Side-chain swaps in a minibinder against L-threonylcarbamoyladenylate synthase

This site on L-threonylcarbamoyladenylate synthase from Saprospirales mixes leucines, methionine and phenylalanine with histidines and charged groups. A binder has to cover that greasy surface without stranding the polar atoms around it. All structures and binding effects described here were computed, and none was measured.

Target sequence: MFLLRDDISEIVQLLKNGKIICYPTDTIWGIGCDPLYEPAVSRLNDIKGQSPENGYILLVSSIEMLKRYVPKLHPRLETLLGHHTRPLTMIYPESSGLPQWIKDKNGSVAIRVASDEFCKTLIEEFGSPIISTIAAKTGQAYPATFGGISSEILVAVDYVVKYRQDDKEPSEPSPIAKMDRYLELEFIRE

Starting binder: MSIPAELIKEMLEEIESEEDLRFLRFAIKIFMFDGVDPDDIRPYLTPEEQEIFDEAVEKVREAMQ

Here is the predicted structure of the unmutated complex.
């Protein structure tokens, strides 16, 4: 139980203070911060070596929260996301209330509705999206487990979540699908 | 009927455009990643819906090769 290992209120305060955390997700371990606080995102870029090509992935706790930032969410996509049981990252061409520094070159934003209880609880208590990016430098292989995360990454972040560090079950990054401004759908990563 | 079958049936009943066919194929691909067997959905469909569904499943399988 993550409540026995980590104090969610303390992690929320770290995020509010612009700190960077390493944490488990519904897919692989990620590093992240408050997407709305530019200095934290700049620090995250330094840790990664460079920002990701497709922008950062934002985790939200629910479809209700997603709709706050994607008010033009297509009804058929909303229904699919509500019934989908595996993690899926969508790239949205239009969003509201999100800053330019977390978007890609086309103004698109990548968002995933987290399905695990740890991320949902953390995001709900934080009250806004949290960045999740692969816990490795850009261009390096993703870590399939906590044990695969390099010491360079772990030393660079401000807090390493204790929950699930001993979980040896390997994971993979989520699929990524893109919806462009013309409502065309394609998988970027399966 | 399962949740995947209910969603697929609804999508098939509401197809009006190529966009709807793209969402159908997208949903099928997602459910197959989740381990859903299309043969478990197929019995809930009318013959006309089965024809559209079978073609969509075939296109998804071809794209996965």

The 65-residue binder met the site with its first and second helices. Every swap was in the binder, and residues numbered above 65 belong to the target. Each trial was built on the running best and compared with it.

The first trial made Phe23Trp in the second helix, where phenylalanine lay against target His74, Arg76, Leu77, Met179 and Leu185. The swap was predicted to stabilize binding and was carried forward. Tryptophan kept these neighbors except Leu185 and reached Leu183. Its broader ring probably filled this largely nonpolar hollow better.

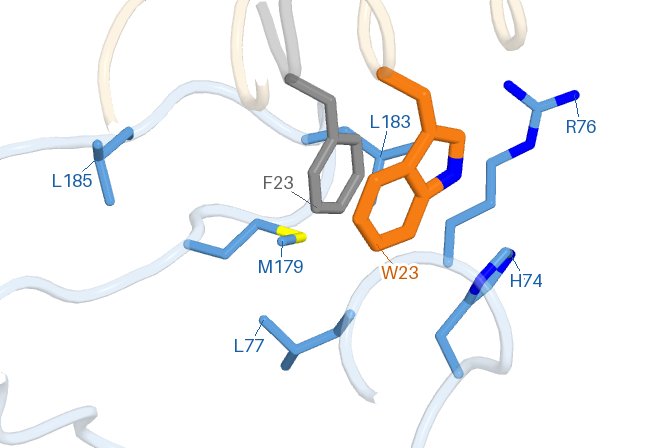
Phe23Trp among target His74, Arg76, Leu77, Met179, Leu183 and Leu185, with the old side chain gray, the new one orange and target residues blue. These views use one predicted model apiece and draw its polar contacts as dashes; the description keeps to bonds found in a majority of the models.

Next came Phe31Leu, replacing a second-helix ring that rested on target Leu80. With this swap, the binder was expected to grip more loosely, and the running best stood. Leucine made no lasting contact with the target, probably because it was too short to reach.

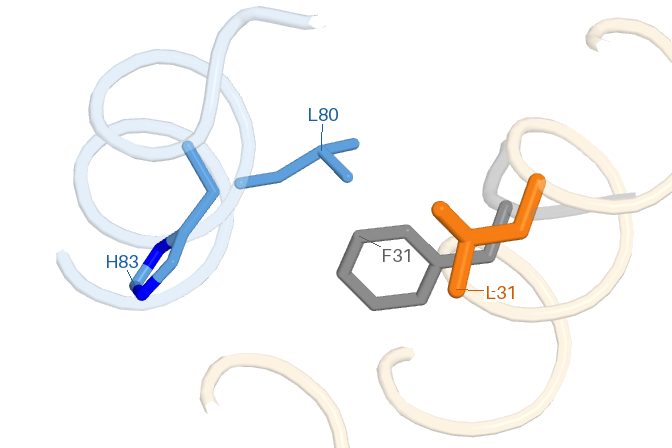
Phe31Leu beside target Leu80 and His83.

Phe33Arg altered a residue near the end of that helix, which touched target Arg86 and Pro175 and hydrogen-bonded to Arg86 through its backbone. It rendered the binder less potent in the prediction and was dropped. Arginine formed a salt bridge with Glu190 but lost Arg86, while binder Ala27 and Phe31 came away from Leu80. The new charge pair apparently did not repay those losses.

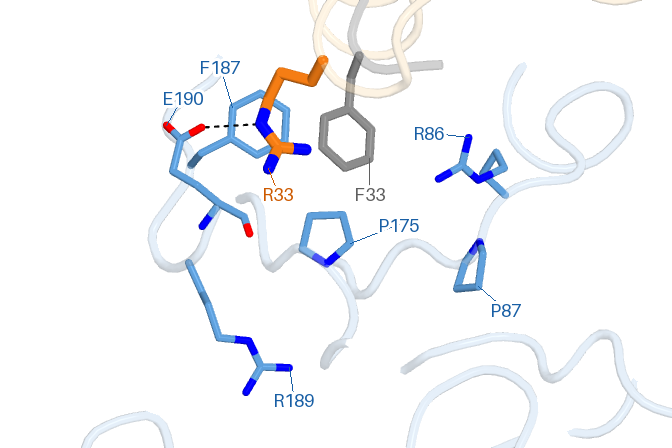
Phe33Arg with target Arg86, Pro175, Phe187 and Glu190.

Met11Trp changed a first-helix residue that leaned on target Arg76. Taken alone, this variant was predicted to bind more tightly, and it became the running best. Tryptophan kept Arg76 and added Thr79 and Leu80, suggesting that a wide, flat ring covered the target helix better than a slender chain.

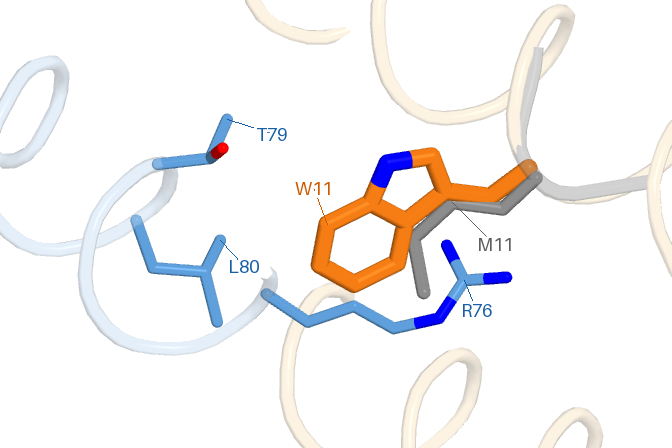
Met11Trp against target Arg76, Thr79 and Leu80.

Phe33Arg was then tried on the design carrying both tryptophans, where the phenylalanine contacted target Arg86, Pro175 and Phe187. The computed verdict was roughly neutral for binding, and the swap was not kept. Arginine again paired with Glu190 and also hydrogen-bonded to its backbone, but gave up Arg86 and Pro175. The gains and losses seemed to cancel.

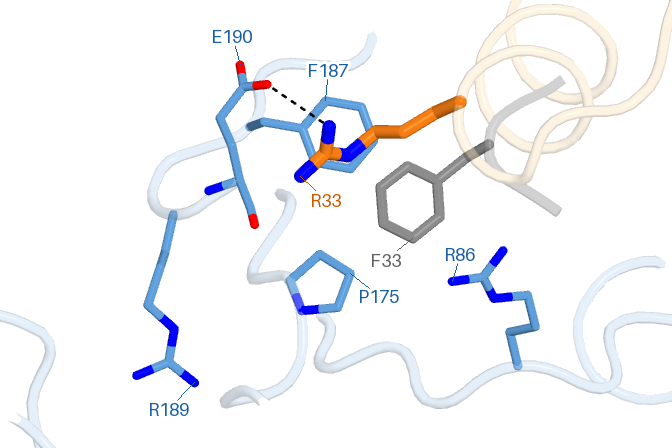
Phe33Arg near target Arg86, Pro175, Phe187 and Glu190.

Trp23Met replaced the ring that now hydrogen-bonded to target His74 and nestled among Arg76, Leu77, Met179 and Leu183. The modelled grip became far looser, so tryptophan stayed. Methionine reached Leu185 but lost His74 and Leu183, and binder Trp11 slipped off Thr79 and Leu80. Greasiness alone was apparently no substitute for a large, rigid ring.

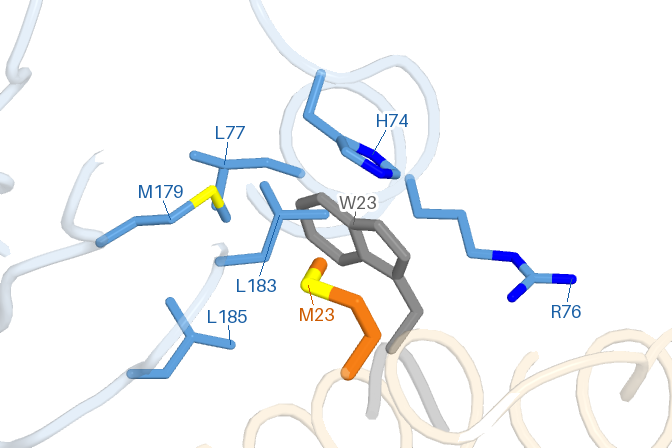
Trp23Met among target His74, Arg76, Leu77, Met179, Leu183 and Leu185.

Arg22Ala/Trp23Thr changed that same tryptophan and its neighbor, which lay along target Tyr182 and Leu183 and hydrogen-bonded to the Tyr182 backbone. The pair left the binder far less potent by prediction and was discarded. Alanine retained only Leu183, while threonine hydrogen-bonded to Arg76 but lost His74, Leu77 and Met179. An underfilled hollow was a plausible cause, although the swaps could not be judged separately.

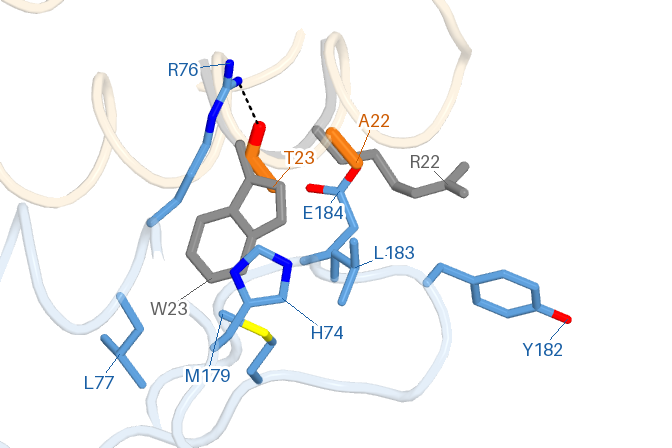
Arg22Ala/Trp23Thr with target His74, Arg76, Leu77, Met179, Tyr182 and Leu183.

Trp23Gln put an amide in place of the ring seated between target His74, Leu77 and Met179. On its own, this variant was expected to bind far less tightly, and it was set aside. Glutamine hydrogen-bonded to His74 and Arg76 but no longer reached Leu77 or Met179. Polar bonds evidently could not replace aromatic bulk here.

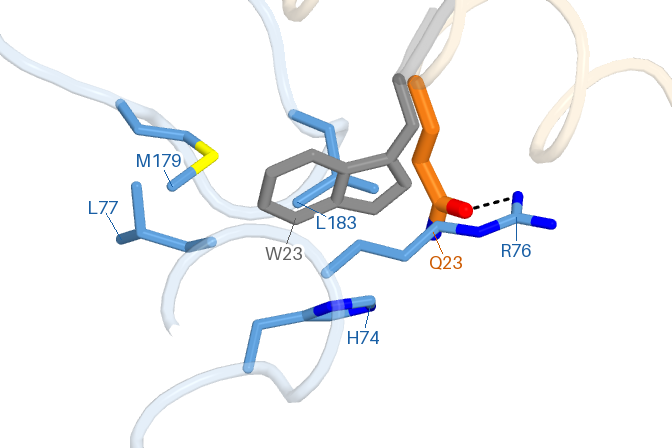
Trp23Gln among target His74, Arg76, Leu77, Met179 and Leu183.

Leu7Ile/Phe33Arg changed a first-helix leucine touching target Thr79, together with the phenylalanine next to Arg86, Pro175 and Phe187. The combination was predicted to stabilize binding, and both swaps were carried forward. Isoleucine added His83. Arginine preserved the Pro175 and Phe187 contacts and the backbone bond to Arg86, despite lying near that residue's positive charge. Since Phe33Arg alone had been neutral on this design, the gain probably came from isoleucine or from the pairing.

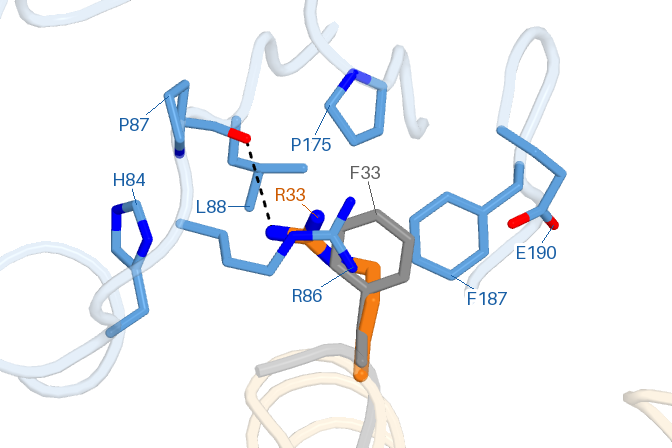
The Phe33Arg swap of this pair, near target Arg86, Pro175, Phe187 and Glu190.

Ile7Arg introduced a charge where isoleucine sat against target Thr79 and His83. The binder was then predicted to hold on far more loosely, and isoleucine was retained. Arginine touched only His83, and binder Asp34 lost its backbone-directed bonds to Thr85 and Arg86. A long, charged chain probably fitted poorly where a compact nonpolar one had sat.

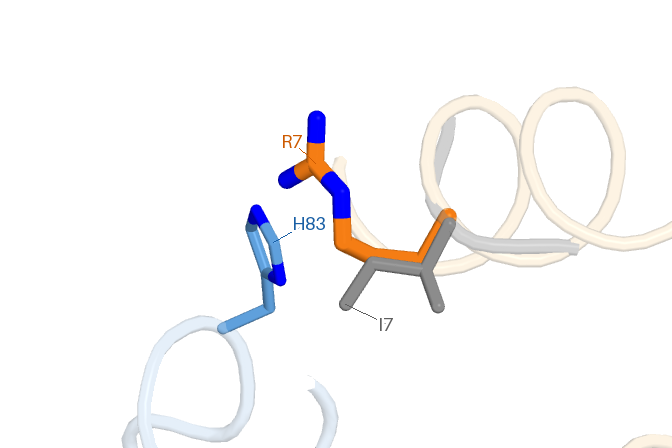
Ile7Arg beside target His83, with the old binder laid onto the new pose.

Ala27Val enlarged a small second-helix residue in contact with target Leu80. It made the binder far less potent in the model and was not adopted. Although larger, valine only grazed Leu80, and binder Trp11 lost that contact too. The branched side chain may have pushed closely fitted helices apart.

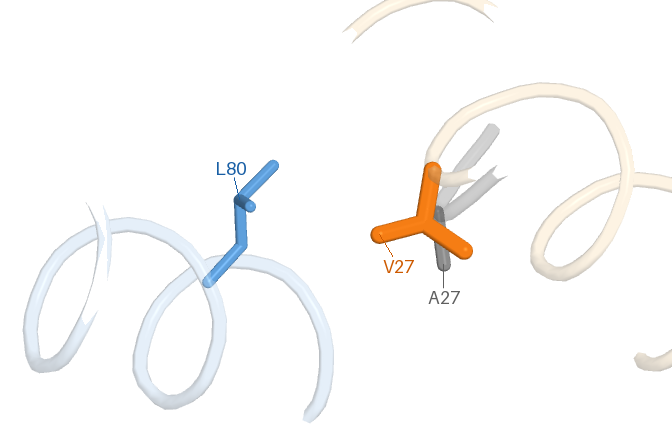
Ala27Val beside target Leu80.

Asp20Trp replaced a carboxylate, early in the second helix, that formed a salt bridge with target Arg76. By itself, this variant was computed to bind far less tightly, leaving the running best unchanged. Tryptophan scarcely met Arg76, and the salt bridge from binder Arg25 to Glu184 also disappeared. The bulky ring may have disturbed how the helix sat.

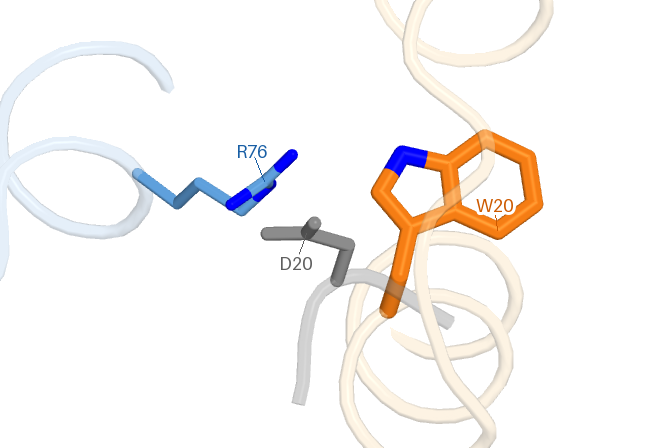
Asp20Trp beside target Arg76.

Asp20Asn exchanged the same partner of target Arg76 for an uncharged residue of similar shape. The predicted effect on binding was about neutral, and aspartate stayed. Asparagine also made little contact with Arg76. The salt bridge thus seemed dispensable, pointing to size as the likelier problem with tryptophan.

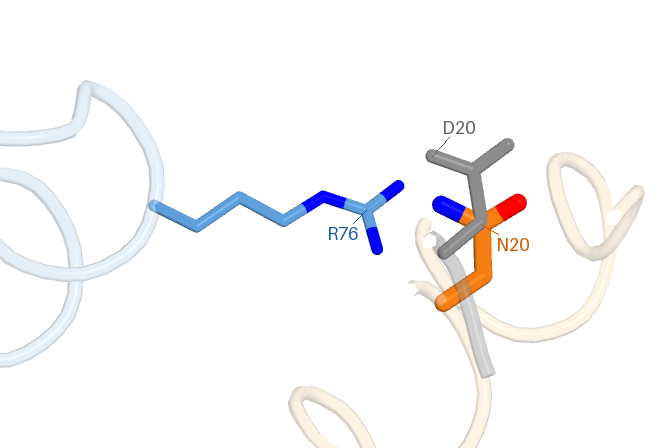
Asp20Asn beside target Arg76.

Phe26Thr removed a mid-helix ring wedged among target Leu77, Leu80, Met179 and Leu185. With this swap, the binder was expected to grip more tightly, and it became the running best. Threonine touched only Leu185, but binder Ile30 gained Leu80, Leu88 and Leu185. The smaller residue may have relieved crowding and let the next turn of the helix settle in.

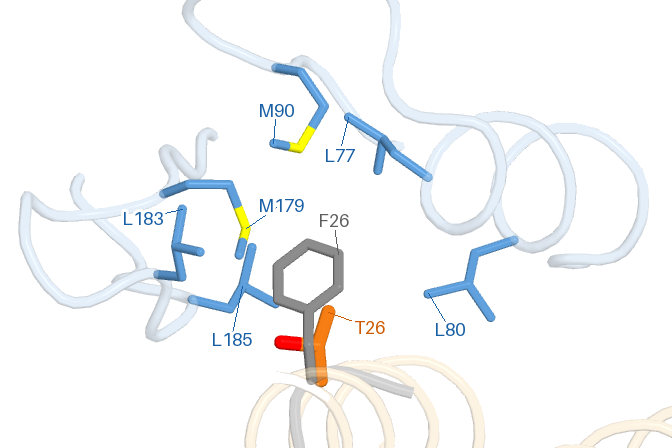
Phe26Thr among target Leu77, Leu80, Met179 and Leu185.

Asp34Ser shortened a residue that lay against target His84 and hydrogen-bonded to Thr85 and to the backbone of Thr85 and Arg86. It lowered the predicted potency and was dropped. Serine merely rested on Arg86, and binder Arg33 lost Pro175 and its bond to the Glu190 backbone. Serine probably lacked the reach and acceptor atoms to hold this loop.

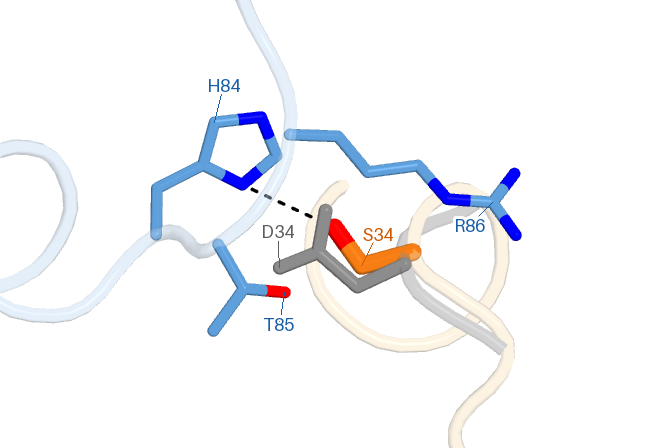
Asp34Ser beside target His84, Thr85 and Arg86.

Ile7Arg/Arg22Asp replaced the isoleucine on target Thr79 and His83 and the arginine running along Tyr182, Leu183 and Glu184. This variant was predicted to bind far less tightly and was not kept. Arg7 again touched only His83, and Asp22 hardly reached Tyr182 or Leu183. A negative charge near Glu184 may have hurt, but Ile7Arg alone had already caused a large predicted loss, so the aspartate's share was unclear.

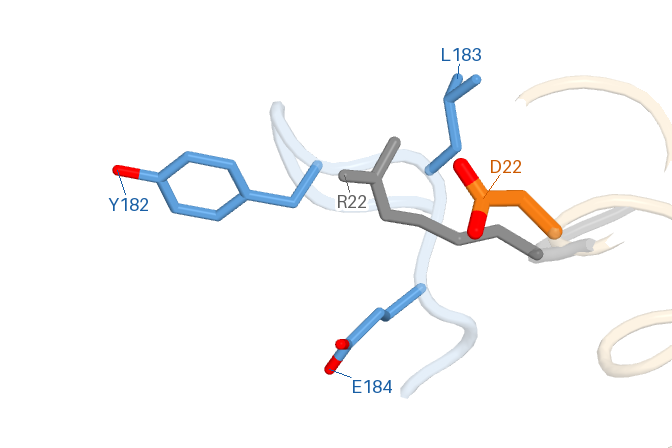
The Arg22Asp swap of this pair, beside target Tyr182, Leu183 and Glu184.

The best design overall carried Leu7Ile/Met11Trp/Phe23Trp/Phe26Thr/Phe33Arg. It was predicted to bind far better than the starting binder, and its interface was modelled with confidence.

Final binder: MSIPAEIIKEWLEEIESEEDLRWLRTAIKIFMRDGVDPDDIRPYLTPEEQEIFDEAVEKVREAMQ

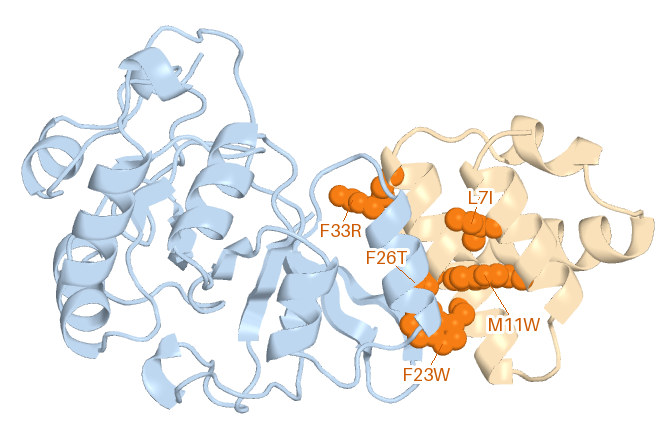
The final complex, with the target pale blue, the binder pale orange and side chains that differ from the start as orange spheres.

For this target, the predictions favored large aromatics at selected binder positions: Trp23 among target His74, Arg76, Leu77 and Met179, Trp11 across Arg76, Thr79 and Leu80, and Phe31 on Leu80. Between them they favored small residues, Thr26 and Ala27, with Ile30 resting on the target's leucines. Position 7 suited a compact nonpolar side chain against Thr79 and His83, and position 34 an aspartate bonded to the loop at Thr85 and Arg86.

Salt bridges appeared to count for less. Binder position 20 tolerated asparagine, and Arg33 helped at most in combination, while Arg22 was never tested alone. The predictions argued against smaller or nonaromatic residues at position 23, arginine at 7, added bulk at 20 or 27, and shortening the side chains at 31 or 34.